The binder covered a largely helical surface of FlgB, a flagellar basal body rod protein from Eubacteriales. Leucines, alanines and other nonpolar side chains made up much of this surface, interrupted by a group of glutamates and bordered by the target's N-terminus.

Target sequence: METYGLIKMGLDATELRSRVIANNIANINTPNYKRKYVTFEETLKDSINKKPKIEVKTDENSKMRVDGNNVDLENEKVNQAATTLEYNALITLTNIKLGMARSVITGR

The starting minibinder had 63 residues and met this surface with two helices: MSEEEKQDIIDAQLVLDALLRTQRLRDDYNRKLKQGGEPAREAAVKFLRDLIEDSKRFLSQVQ

All structures and binding outcomes described here were computed, and none was measured. Each round mutated the best design so far and was judged against it. Residues are the binder's unless assigned to the target.

The first round combined D8E and R26M in helix 1 and gave a much poorer predicted binder. R26 had formed salt bridges with target E41 and E86, whereas the neutral methionine lay against target R17 and N79. E8 kept a backbone hydrogen bond to target T3 but lost those made by the aspartate side chain. Either loss could have been responsible.

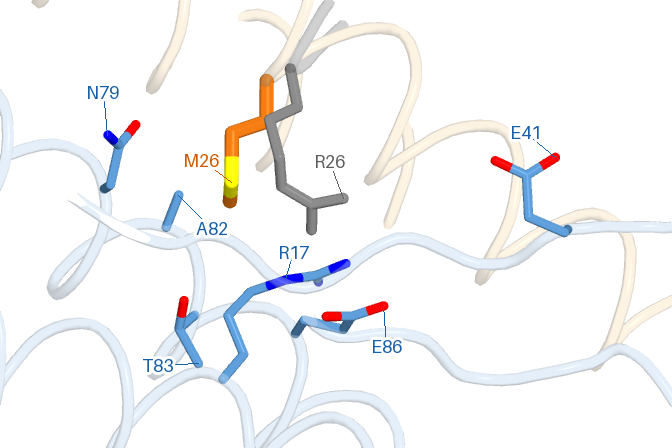
R26M near target R17, E41, N79 and E86, with the old side chain gray, the new one orange and target residues blue. Throughout, dashed lines are the polar contacts of just the one model drawn; the description keeps to bonds found in a majority of the models.

L51K and F58W, in helix 2, were predicted to impair binding severely. L51 had rested on target A82 and L85, and F58 on target L93, but the variant could not be placed reliably. A charge on that nonpolar patch would probably be costly, although the larger ring may have contributed.

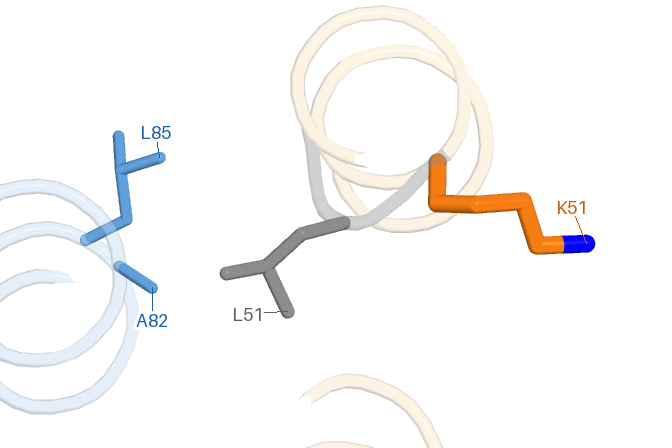
L51K beside target A82 and L85, with the variant laid onto the earlier design's pose.

Next came A12S and L20G in helix 1, which together were expected to hurt. Serine retained the backbone hydrogen bond to target T3 without alanine's packing there, and glycine scarcely reached target K45, which leucine had contacted. Glycine's flexibility may also have loosened the helix.

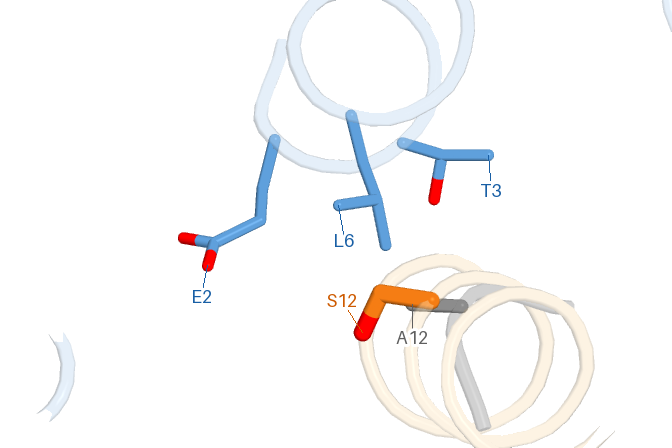
A12S among target E2, T3 and L6.

With F58V alone, the design was predicted to bind far more weakly. The phenylalanine had leaned on target L93, and no dependable arrangement emerged with valine. In this sequence, the end of helix 2 apparently relied on the larger side chain.

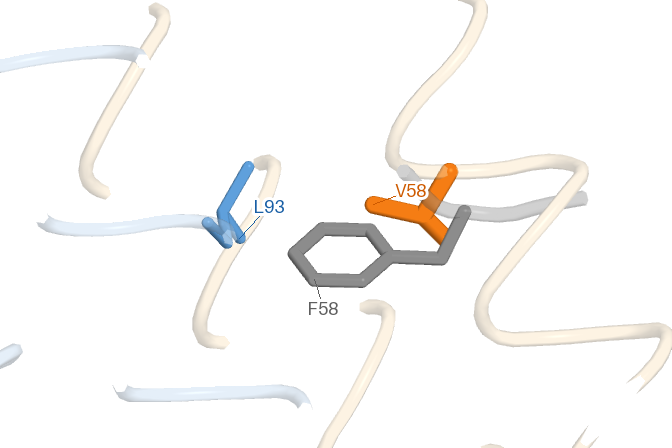
F58V next to target L93.

Pairing R26K with I52V produced a poorer predicted binder. Lysine preserved the salt bridges to target E41 and E86, and valine in helix 2 still touched target L85, so the contacts offered no clear explanation.

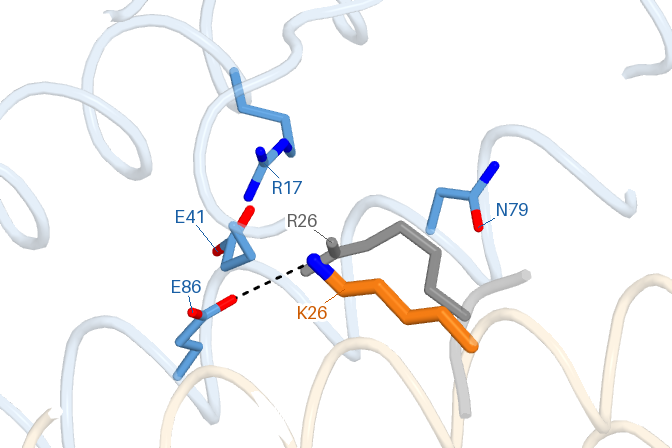
R26K with target R17, E41, N79 and E86.

Y29F, in helix 1, was expected to hurt greatly. Tyrosine had set its ring against target V78 and hydrogen-bonded to target N75; with phenylalanine, the binder's placement became uncertain. Since only the hydroxyl was removed, its hydrogen bond probably helped fix this end of the interface.

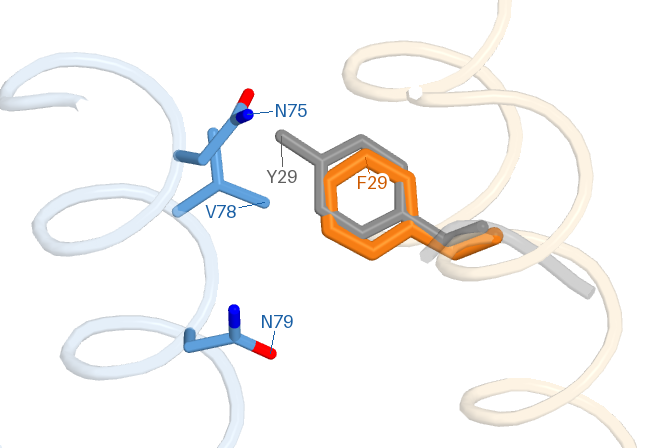
Y29F near target N75, V78 and N79.

A18F in helix 1 and L59I in helix 2 made a better predicted binder. Alanine had made no lasting contact, whereas phenylalanine reached target E86, A89 and L90. Isoleucine kept leucine's contacts with target T92 and L93 and added target A89. Fuller coverage of this mostly nonpolar stretch plausibly outweighed the loss of the salt bridge from R26 to target E41, though neither mutation could be credited alone. Both were carried forward.

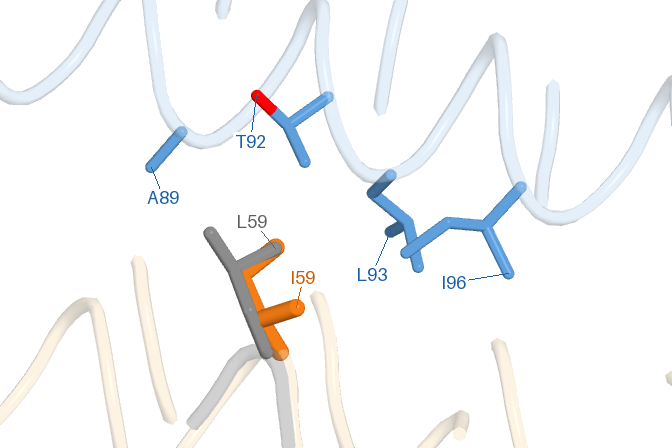
L59I beside target A89, T92, L93 and I96.

On that background, D8L and V15I were predicted to impair binding sharply. The aspartate side chain had hydrogen-bonded to target T3 and to the backbone of target E2 and T3, which a leucine side chain cannot do. I15, in helix 1, stayed on target L6 and I7 and also reached target L93. The polar loss seemed the likelier cause, but crowding at position 15 was possible too.

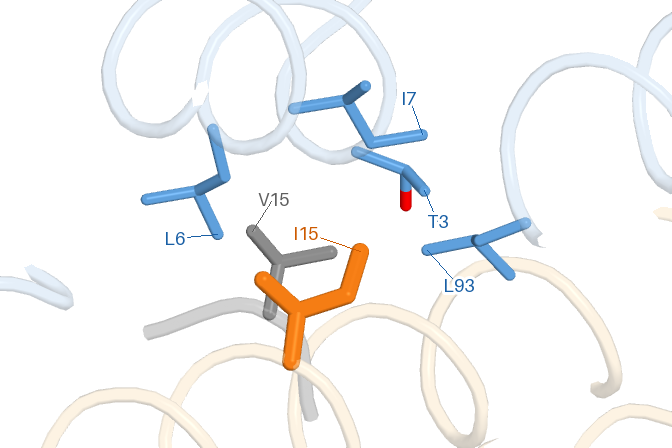
V15I among target T3, L6, I7 and L93.

V62I, in the loop after helix 2, left predicted binding essentially unchanged and was not retained. Valine had touched target L93 and K97, and isoleucine touched only the former, suggesting some tolerance at this edge.

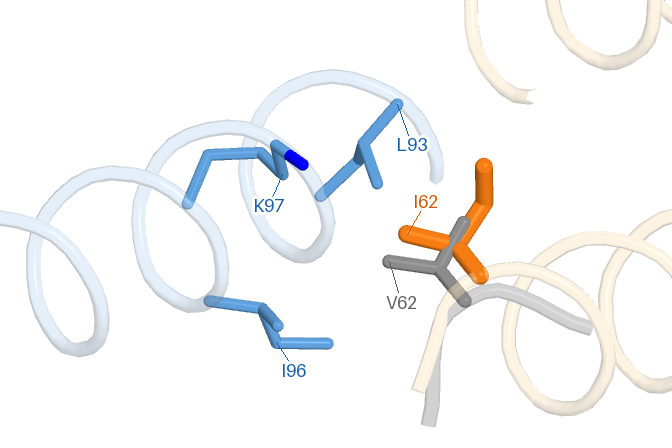
V62I near target L93, I96 and K97.

A variant carrying F18P and R26E was predicted to bind much more weakly, and its position on the target was unresolved. Proline removed the ring that had covered target E86, A89 and L90, and probably distorted helix 1. Glutamate put a negative charge where arginine had paired with target E86, inviting repulsion.

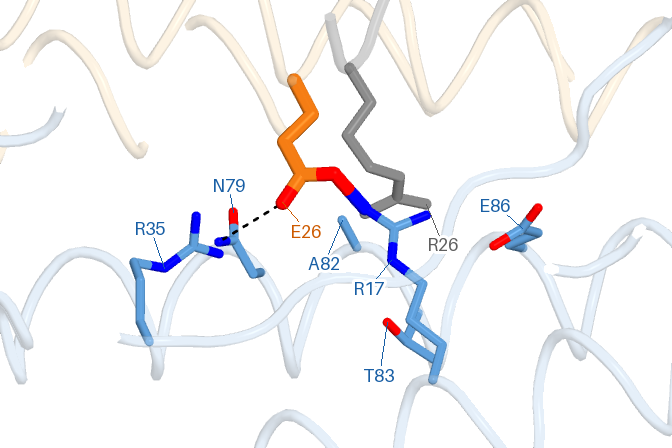
R26E with target R17, R35, N79 and E86.

V15F together with I59L yielded a far poorer predicted binder. The ring extended beyond target L6 and I7 to target L90 and L93, while position 59 lost target L93. D8 gained a salt bridge to target K97 but gave up its hydrogen bonds to the backbone of target E2 and T3. Extra bulk at position 15 may have displaced these interactions.

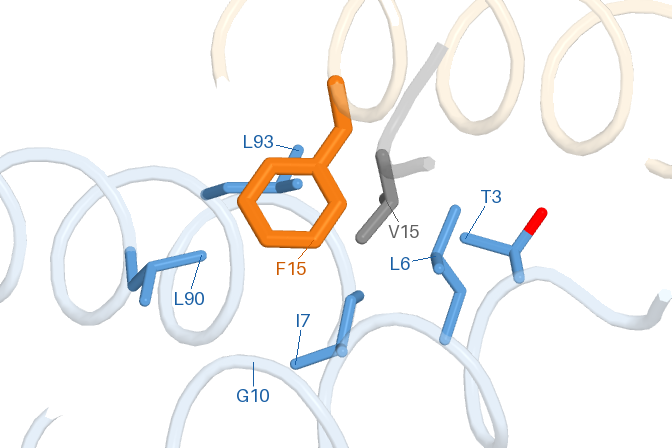
V15F among target L6, I7, L90 and L93.

A12S returned, this time with K32I, and the pair was predicted to improve binding. S12 kept the backbone hydrogen bond to target T3 and packed against that residue instead of target E2. Along helix 1, L19 gained target L6 and E41, and Q23 gained target E42. Position 32 made no consistent contact before or after, so any effect there was presumably indirect. The helix may have settled differently, though the cause was not isolated. Both mutations entered the best design so far.

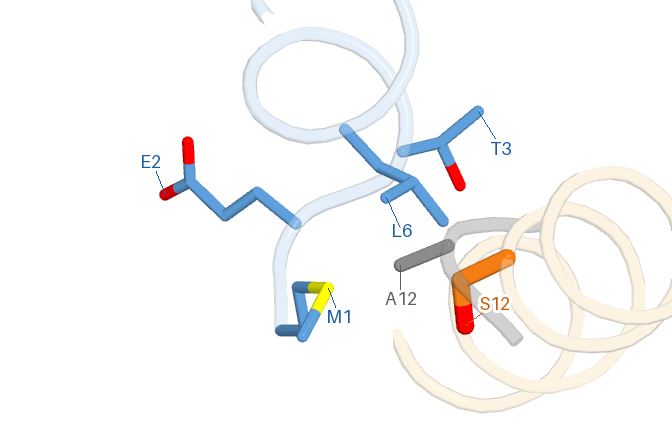
A12S beside target M1, E2, T3 and L6.

F58V was then tried again, and now the design was predicted to bind more tightly. Phenylalanine had contacted target A89 and L93, while valine kept only the latter, and other packing was lost too, so the contacts did not explain the gain. Perhaps F18 and I59, now covering the same stretch, had made a large residue unnecessary here. V58 was kept.

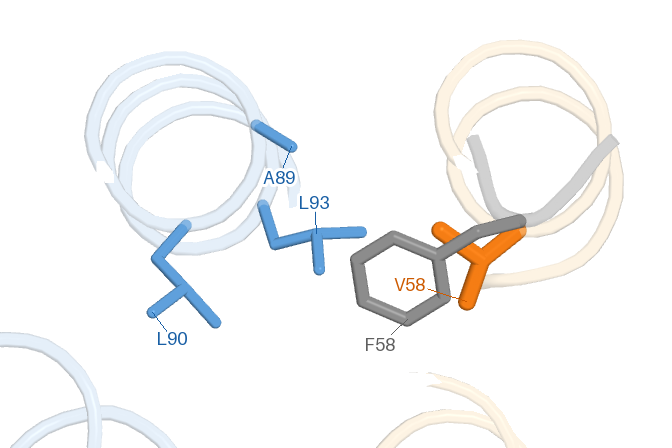
F58V near target A89, L90 and L93.

The combination of D8I and L20Y was expected to hurt. Isoleucine merely grazed target T3, abandoning aspartate's hydrogen bonds, and tyrosine held target K45 without leucine's contact with target L44. New hydrogen bonds from S12 to target T3 apparently did not compensate.

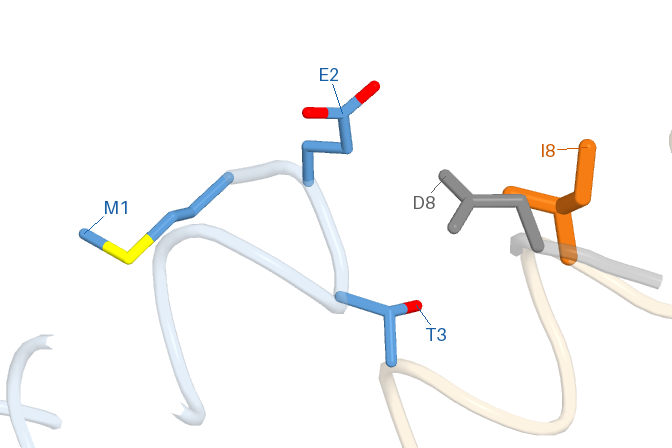
D8I with target M1, E2 and T3.

S12P and L20V gave a poorer predicted binder. Proline still lay against target T3, but the backbone hydrogen bond from position 12 disappeared, as did part of the bonding from D8 to that threonine. The shorter valine hardly reached target L44 and K45. Both replacements also suit helices poorly, which may have added to the cost.

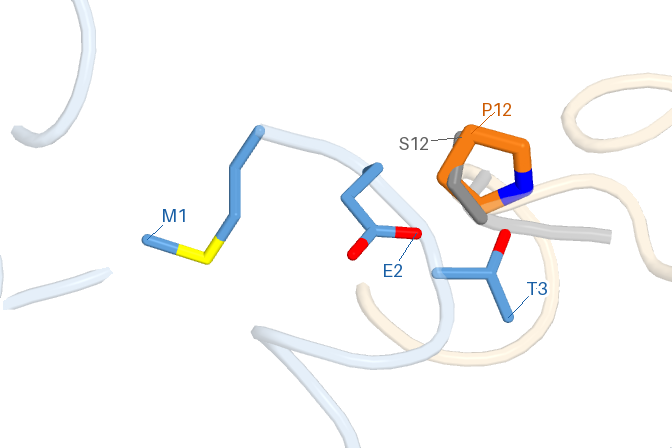
S12P next to target M1, E2 and T3.

Introducing T22N in helix 1 along with I59T was predicted to impair binding heavily, and no convincing bound arrangement remained. T22 had rested against target E86, and I59 against target A89, T92 and L93. A smaller, more polar residue at 59 probably matched that patch poorly, although its effect could not be separated from the asparagine's.

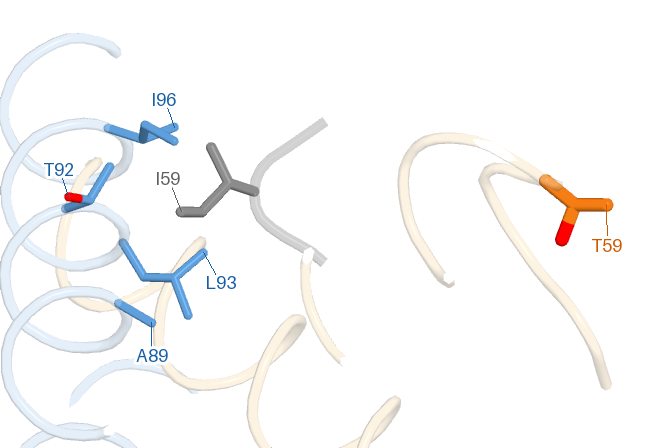
I59T near target A89, T92, L93 and I96, with the variant superimposed on the earlier design's pose.

F47N, alone in helix 2, made a much poorer predicted binder. The ring had covered target V78 and A82, which asparagine only brushed, and the contacts of L16 and L19 in helix 1 shifted as well. This nonpolar site seemed to help seat the whole binder.

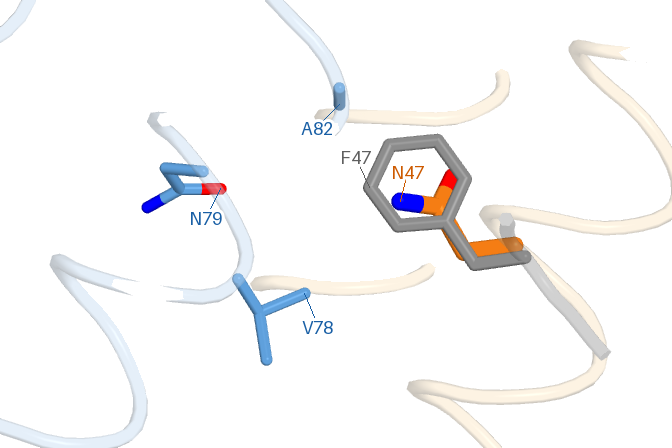
F47N beside target V78, N79 and A82.

The best design overall carried A12S, A18F, K32I, F58V and L59I. It was a far better predicted binder than the start, with a confidently modelled interface.

Final sequence: MSEEEKQDIIDSQLVLDFLLRTQRLRDDYNRILKQGGEPAREAAVKFLRDLIEDSKRVISQVQ

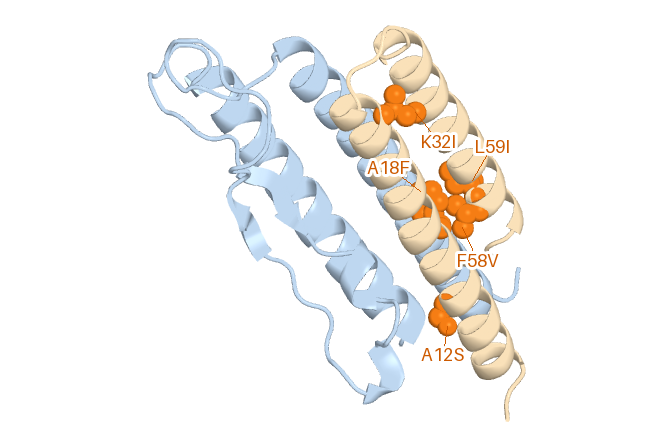
The final complex, with the target pale blue, the binder pale orange and side chains that differ from the start as orange spheres.

The predictions favored broad nonpolar coverage of FlgB, held in place by specific polar groups. Those groups were aspartate at 8 for target E2 and T3, arginine at 26 for target E41 and E86, and tyrosine at 29 for target N75, though only the tyrosine was tested alone. The preferred packing placed F47 over target V78 and A82, L51 over target A82 and L85, L20 against target L44 and K45, and F18 and I59 around target A89. Compact side chains suited positions 12 and 15, while valine at 58 was favored only after the other retained mutations were present.

The predictions disfavored variants that put proline or glycine into helix 1, enlarged V15, replaced D8, R26 or Y29 even with close relatives, or set polar side chains at 47, 51 or 59, with the caution that most of these mutations were tested in pairs.